# Antibody Fv variants against an AraC-type domain protein

The target is an AraC-type arabinose-binding/dimerisation domain-containing protein from Actinomycetes.

Target sequence (residues cited without a prefix): MKKTIPLDEGTDLVAKKMVGTGGTPFPRHSASHESVLVMVDGSCTITFPHVVRELQTGDTFIVPAHEVHQVVGTPDFAAVHVMPKNIRFAFTA

Starting Fv (heavy chain H:, light chain L:, each numbered sequentially): VH: EVQLVESGGGLVQPGRSLRLSCTASGFTFSKYLMDWVRQAPGKGLEWVAEIQHEDMDYHTEYAESVKGRFTISRDDSKSIVYLQMNSLRTEDTALYYCTRENTVESDGKDYQYMDVWGKGTTVTVSS VL: DIQMTQSPSSVSASVGDRVTITCRASQSISSFLNWYQQKPGKAPKLLIYKASSLHSGVPSRFSGSGSGTDFTLTISSLQPEDFASYFCQQGFIAPLTFGGGTKVEME

Predicted structure:
Amino acid sequence: MKKTIPLDEGTDLVAKKMVGTGGTPFPRHSASHESVLVMVDGSCTITFPHVVRELQTGDTFIVPAHEVHQVVGTPDFAAVHVMPKNIRFAFTA
Amino acid sequence: EVQLVESGGGLVQPGRSLRLSCTASGFTFSKYLMDWVRQAPGKGLEWVAEIQHEDMDYHTEYAESVKGRFTISRDDSKSIVYLQMNSLRTEDTALYYCTRENTVESDGKDYQYMDVWGKGTTVTVSS
Amino acid sequence: DIQMTQSPSSVSASVGDRVTITCRASQSISSFLNWYQQKPGKAPKLLIYKASSLHSGVPSRFSGSGSGTDFTLTISSLQPEDFASYFCQQGFIAPLTFGGGTKVEME
């Protein structure tokens, strides 16, 4: 299972909660701006074209702009994802 | 054959509302990002709004000139994208194009471009 | 916002001429730059994406180059059907922005 839950929104920023279970991958995509991923439970990997990053509960990670990536729980995770309100996503079908 | 057909344009007075529709065919509509782009008479192109597909939670973006007045939405079951235009102003007078954005991944980046355009529907806002 | 400055605003040319159109971004947009052609009374049509990649069905006399802030569209030998307006567009961040256009017209 995967889902994204709205948390809070300000003038410039939005926060969402990401929840993944059973190793269900989130969509492979990129974004126009940096964002912050804060691990609140479990563990996950973020796969970039040339590197895989492993994240554990308590880790904070800056997701770079315009780099295609995919987040997958190992096997389960929850994270807070903070991004600019005007962030634009790109997704290869 | 991939096709986009806009409708719903017309002549309206300032302050009134109008809803544009764009009917898509010949492709899997639910997998594509959709935009509205407008062109005032004798002028260049101005991006108006976009809407993502379901996997990106139907995220929307708007040009500052229309924010708070226009709402983009989509109905994937009918393959239609809408533009609800409220509080219309004379400067909103334009030919409104519906566009499909395609994406290609290259060198670890996603490049997007508007590869299909409708022929547009005219909105005239005049007293 | 990213401003796209396109030059020249118009050019008078003859069939067979080499035509060069430039587009400058107010900040780096990497290669997130597209070119569109618009003939009078018609919708725009994609020519080039990713600064230099030719869209399917576009004649090889069209080419694009550049990255960062400075981009060029070249028509190597102008044909009668190439008299049109040309627009660049950045896809790096929202709002998406177009250049002001270049009208290529018969001398």

All structures and binding outcomes here are predicted rather than measured.

## Trial 1: isoleucine in place of H:Gly108, phenylalanine in place of H:Gln112

These CDR-H3 mutations are expected to give a far weaker binder than the parent sequence, the best design so far. Originally, H:Gly108 pairs its backbone with that of Val68, while H:Gln112 hydrogen-bonds to Arg88 and rests against Ala90. The variant cannot be placed reliably, so crowding by the larger side chains is only an inference.

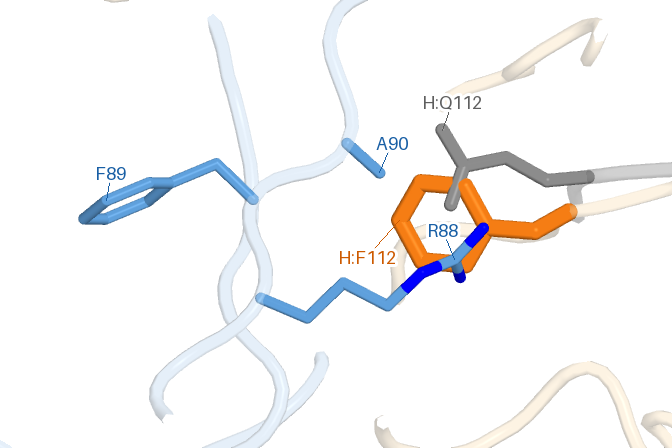
Phenylalanine (new, orange) in place of H:Gln112 (old, gray), overlaid on the parent pose beside target Arg88, Phe89 and Ala90 (blue). Dashes in these pictures mark polar contacts in a single prediction; a bond that most other predictions lack is treated as absent in the text.

## Trial 2: glycine in place of L:Phe92, leucine in place of L:Ile93

A far weaker binder is expected, with no dependable binding geometry. In the parent CDR-L3, L:Phe92 meets His66 through packing and a backbone hydrogen bond, and L:Ile93 lies against Ser32 and His33. Glycine removes the ring and may loosen the loop.

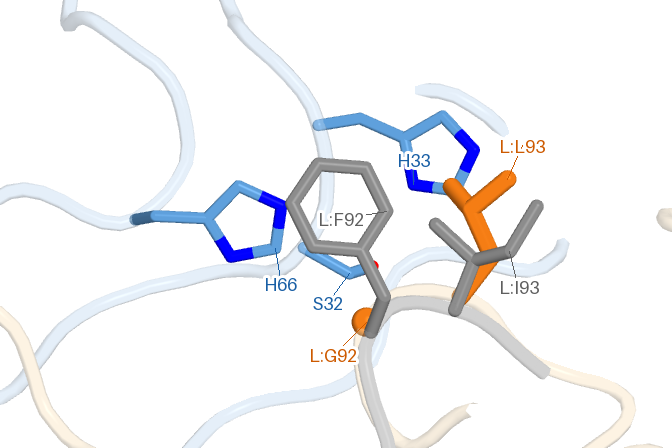
Glycine and leucine in place of L:Phe92 and L:Ile93, with Ser32, His33 and His66.

## Trial 3: proline in place of L:Phe92, threonine in place of L:Leu96

This variant is expected to be a much weaker binder, and its placement is uncertain. Proline may distort the backbone that bonds to His66, while threonine offers less nonpolar surface where L:Leu96 touches Arg88.

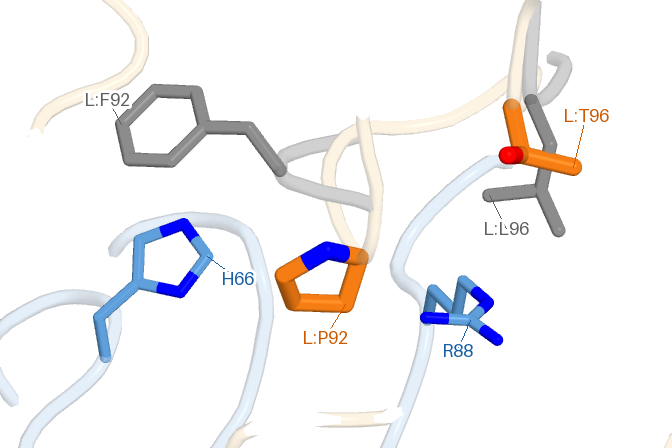
Proline and threonine in place of L:Phe92 and L:Leu96, overlaid on the parent pose with His66 and Arg88.

## Trial 4: glutamate in place of H:Asp55, methionine in place of L:Phe32

Predicted binding is about the same, so the parent sequence stays. The longer CDR-H2 acid keeps Phe91 and also reaches Pro27, and methionine in CDR-L1 takes over the packing against His66.

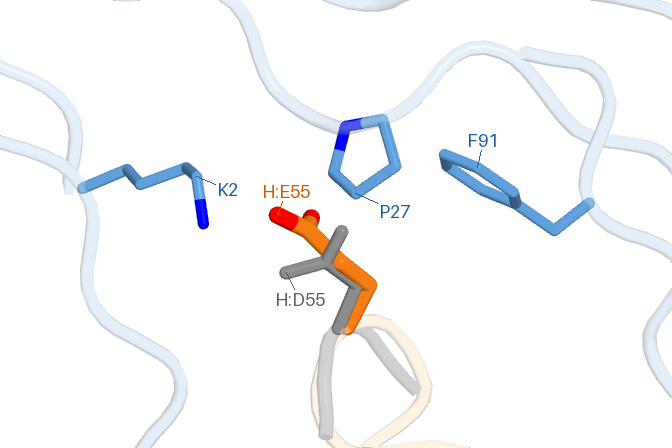
Glutamate in place of H:Asp55, with Lys2, Pro27 and Phe91.

## Trial 5: leucine in place of H:Met56, tyrosine in place of H:Glu105

The expected result is a far weaker binder. H:Met56 normally fits among His29, Phe89 and Phe91, while H:Glu105 forms a salt bridge with Arg28 and touches Val68. Branched leucine may fit poorly and tyrosine lacks the charge, but no reliable complex emerges to show either effect.

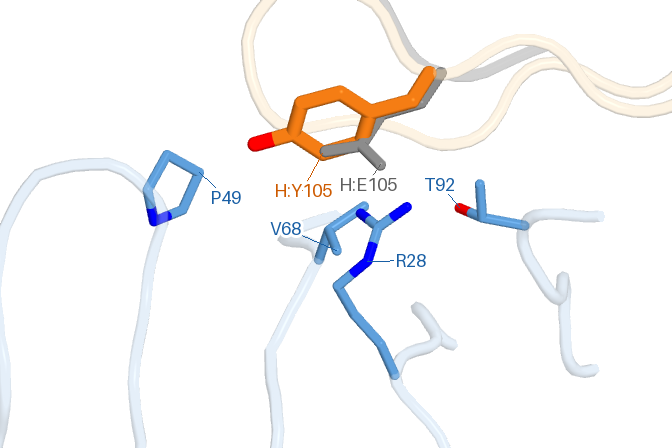
Tyrosine in place of H:Glu105, with Arg28, Pro49, Val68 and Thr92.

## Trial 6: arginine in place of H:Gly108, leucine in place of L:Ile93

Together these are expected to make a much weaker binder, with no trustworthy pose. As in trial 1, a side chain at H:108 may obstruct backbone pairing with Val68, although leucine beside Ser32 and His33 could also contribute.

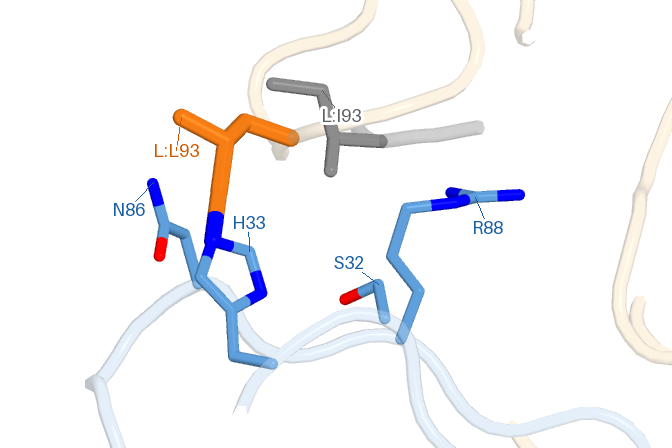
Leucine in place of L:Ile93, with Ser32, His33, Asn86 and Arg88.

## Trial 7: phenylalanine in place of H:Asp110

This single CDR-H3 mutant is expected to be a far stronger binder and becomes the parent sequence. Aspartate hydrogen-bonds to Ser30 and Thr92 and touches Ala90, whereas the ring nestles against His29, Val68, Ala90, Phe91 and Thr92. Covering this largely nonpolar patch apparently outweighs losing those bonds and the contact between H:Glu105 and Val68.

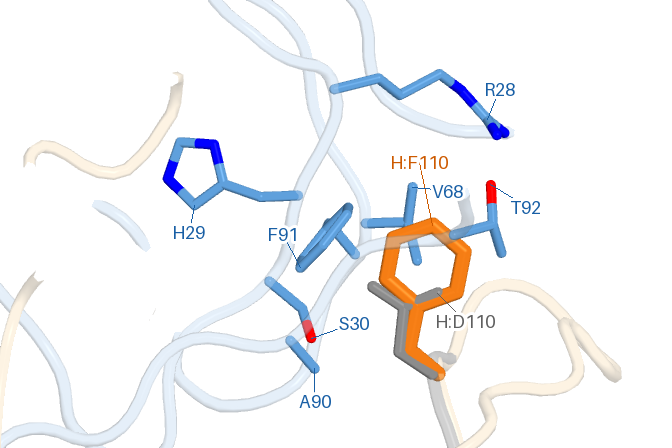
Phenylalanine in place of H:Asp110, with His29, Ser30, Val68, Ala90, Phe91 and Thr92.

## Trial 8: phenylalanine in place of H:Leu33, aspartate in place of L:Ala94

Against the new parent, a far weaker binder is expected, and it docks unconvincingly. H:Leu33 in CDR-H1 only grazes Phe89, and L:Ala94 sits against Arg88. An acid near arginine looks attractive, but either replacement may lack room.

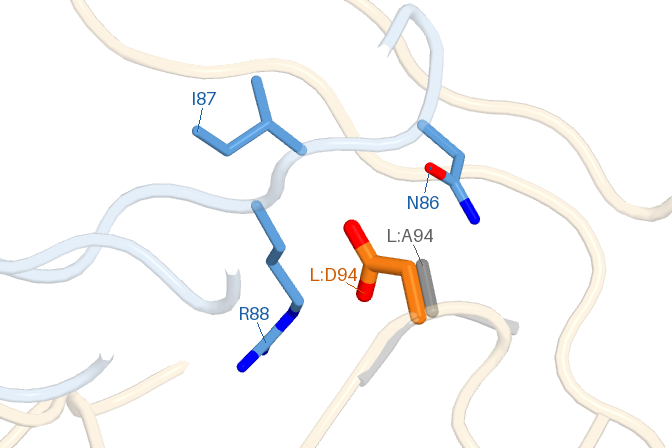
Aspartate in place of L:Ala94, overlaid on the parent pose with Asn86, Ile87 and Arg88.

## Trial 9: leucine in place of H:Met56, glycine in place of H:Lys109

The pair is expected to yield a much weaker binder of uncertain orientation. In the parent, H:Met56 contacts Pro27, His29, Phe89 and Phe91, whereas H:Lys109 merely brushes His66 and Val68. The leucine, shared with trial 5, is the likelier cause, though it is not tested alone.

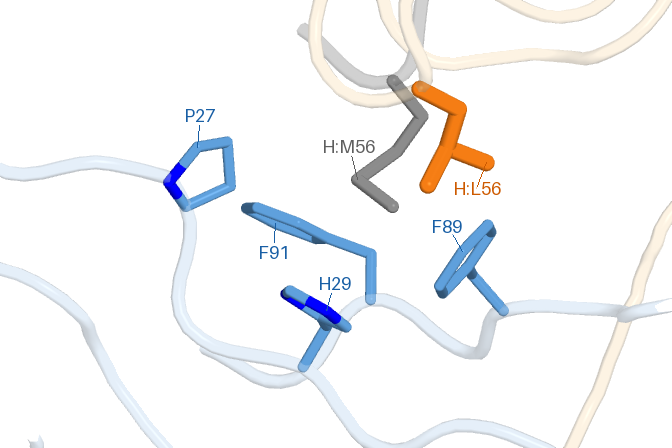
Leucine in place of H:Met56, with Pro27, His29, Phe89 and Phe91.

## Trial 10: aspartate in place of H:Lys31, asparagine in place of H:His53

This design is expected to be a far weaker binder and lacks a credible pose. In the parent, H:Lys31 in CDR-H1 touches Ala93 and H:His53 in CDR-H2 leans on Phe91. Asparagine may substitute poorly for a ring against that aromatic side chain.

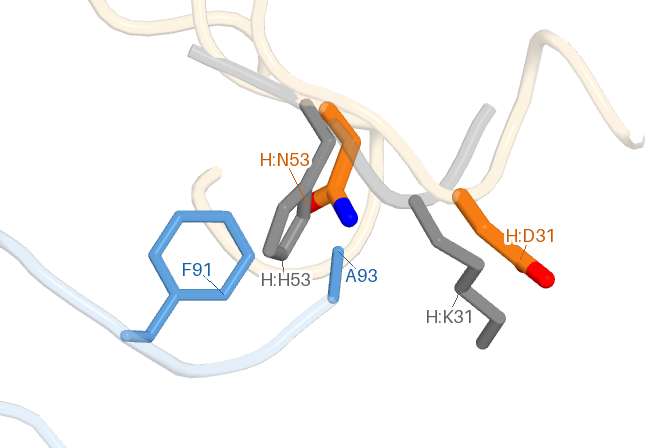
Aspartate and asparagine in place of H:Lys31 and H:His53, with Phe91 and Ala93.

## Trial 11: leucine in place of H:Lys109, glutamate in place of L:Gly91

A stronger binder is expected, and both mutations are carried forward. Leucine settles against His66. Where glycine scarcely reaches Arg88, L:Glu91 makes a salt bridge and a backbone hydrogen bond, a plausible but unisolated source of the gain. Elsewhere, Phe91 gains packing from H:Asp55 and loses it from H:Gln52, and L:Phe92 loses its hydrogen bond to His66.

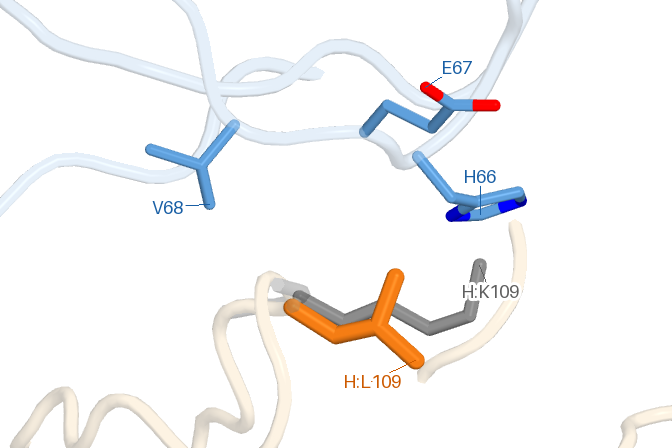
Leucine in place of H:Lys109, with His66, Glu67 and Val68.

## Trial 12: aspartate in place of H:Lys31, lysine in place of H:Leu109

This variant is expected to be a stronger binder and becomes the parent sequence. Aspartate keeps the Ala93 contact, the restored lysine only skims His66, Glu67 and Val68, and L:Phe92 regains its hydrogen bond. That bond may help, but the contacts explain little else. The result suggests that the glutamate matters more in trial 11, and the asparagine in trial 10.

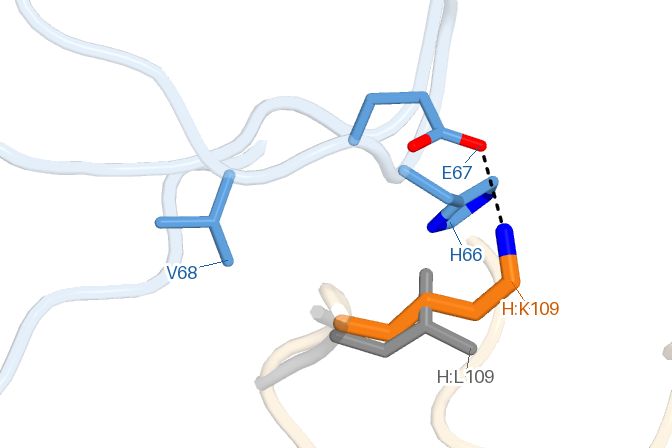
Lysine in place of H:Leu109, with His66, Glu67 and Val68.

## Trial 13: valine in place of H:Thr103, tyrosine in place of L:Phe32

Expected binding is essentially unchanged, and neither mutation is kept. Valine retains Thr92 but gives up threonine's packing against Phe91 and hydrogen bond to its backbone. Tyrosine still meets His66, whose backbone gains a possibly compensating hydrogen bond from H:Lys109.

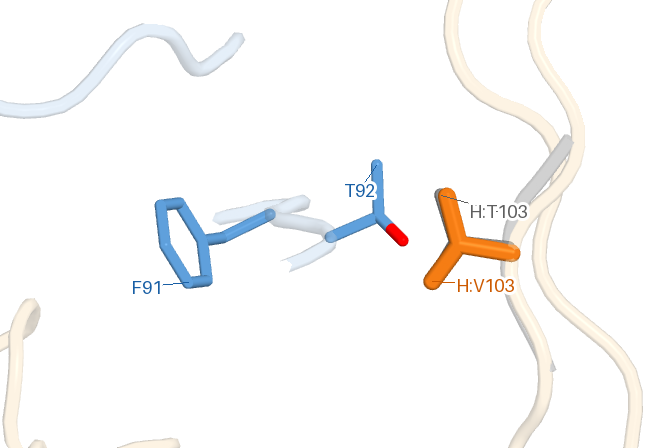
Valine in place of H:Thr103, with Phe91 and Thr92.

## Trial 14: proline in place of L:Ile93

Proline alone is expected to make a far weaker binder. It keeps His33 but loses Ser32. Although H:Lys109 gains packing against His66, the hydrogen bonds from L:Phe92 to His66 and H:His59 to Ile87 disappear, as does H:Glu50's packing against Arg88. A constrained CDR-L3 backbone may shift the wider interface.

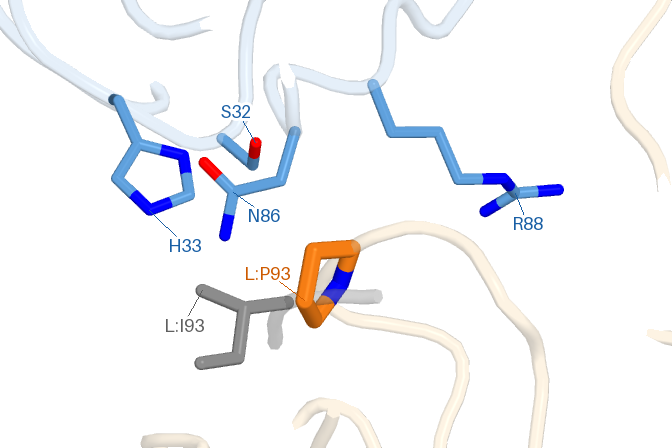
Proline in place of L:Ile93, with Ser32, His33, Asn86 and Arg88.

## Trial 15: tryptophan in place of H:Glu101, leucine in place of H:Phe110

A weaker binder is expected, so the parent stands. Tryptophan forfeits a salt bridge with Arg88, the likelier cost, since leucine keeps phenylalanine's partners and adds Ser30. Arg88 gains a hydrogen bond from H:Gln112 but loses that from the L:Glu91 backbone, while H:Asp31 and H:Asp55 release Ala93 and Phe91, respectively.

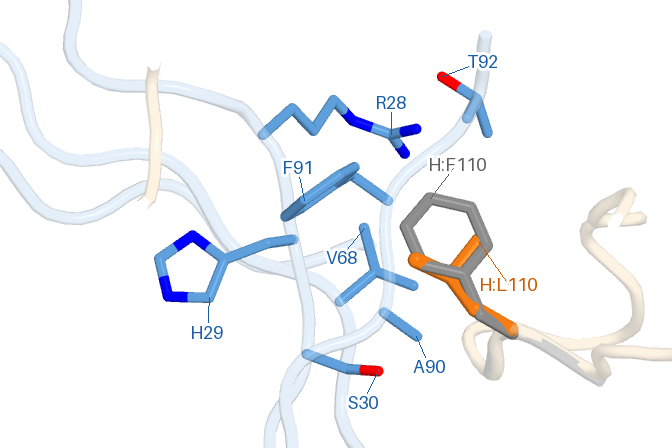
Leucine in place of H:Phe110, with His29, Ser30, Val68, Ala90, Phe91 and Thr92.

## Trial 16: arginine in place of L:Ile93

The mutant is expected to be a comparable binder and is not retained. Arginine loses Ser32 but stays against His33 and hydrogen-bonds to it, apparently an even exchange.

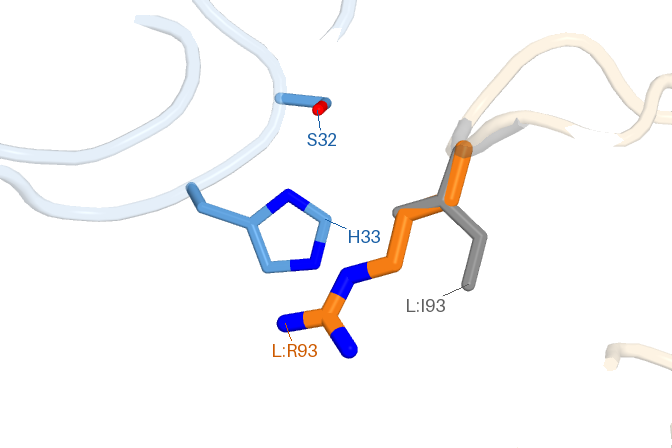
Arginine in place of L:Ile93, with Ser32 and His33.

## Final design and target preferences

The best design, from trial 12, carries H:Asp31, H:Phe110 and L:Glu91 and is expected to be a far stronger binder than the start.

Final Fv: VH: EVQLVESGGGLVQPGRSLRLSCTASGFTFSDYLMDWVRQAPGKGLEWVAEIQHEDMDYHTEYAESVKGRFTISRDDSKSIVYLQMNSLRTEDTALYYCTRENTVESDGKFYQYMDVWGKGTTVTVSS VL: DIQMTQSPSSVSASVGDRVTITCRASQSISSFLNWYQQKPGKAPKLLIYKASSLHSGVPSRFSGSGSGTDFTLTISSLQPEDFASYFCQQEFIAPLTFGGGTKVEME

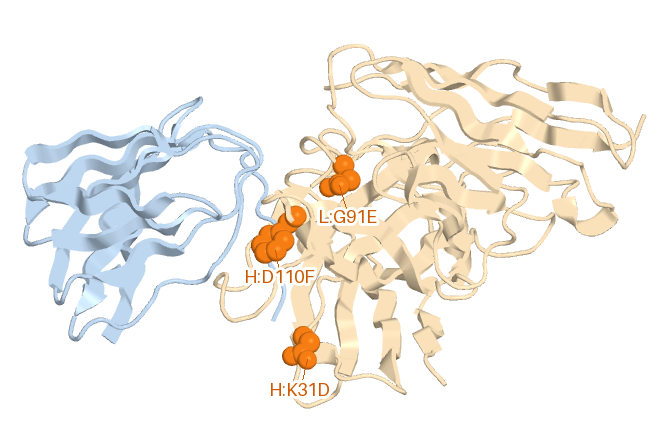
The final complex, with the target pale blue, the binder pale orange and side chains differing from the start as orange spheres.

The predictions most clearly favor a large hydrophobic side chain at H:110, against His29, Val68 and Ala90 to Thr92. They also favor acids around Arg88 (H:Glu50, H:Glu101 and L:Glu91), flanked by nonpolar L:Ala94 and L:Leu96. Paired mutations more tentatively support keeping H:His53 and H:Met56 against Phe91, H:Glu105 opposite Arg28, H:Gly108 beside Val68 and L:Phe92 against His66.

Modelled binding tolerates the modest changes tried at H:55, H:103 and L:32, and arginine at L:93. The predictions disfavor proline at L:93 and, with less certain attribution, glycine or proline at L:92, bulk at H:108, leucine at H:56 or L:93, and removal of the salt-bridging acids.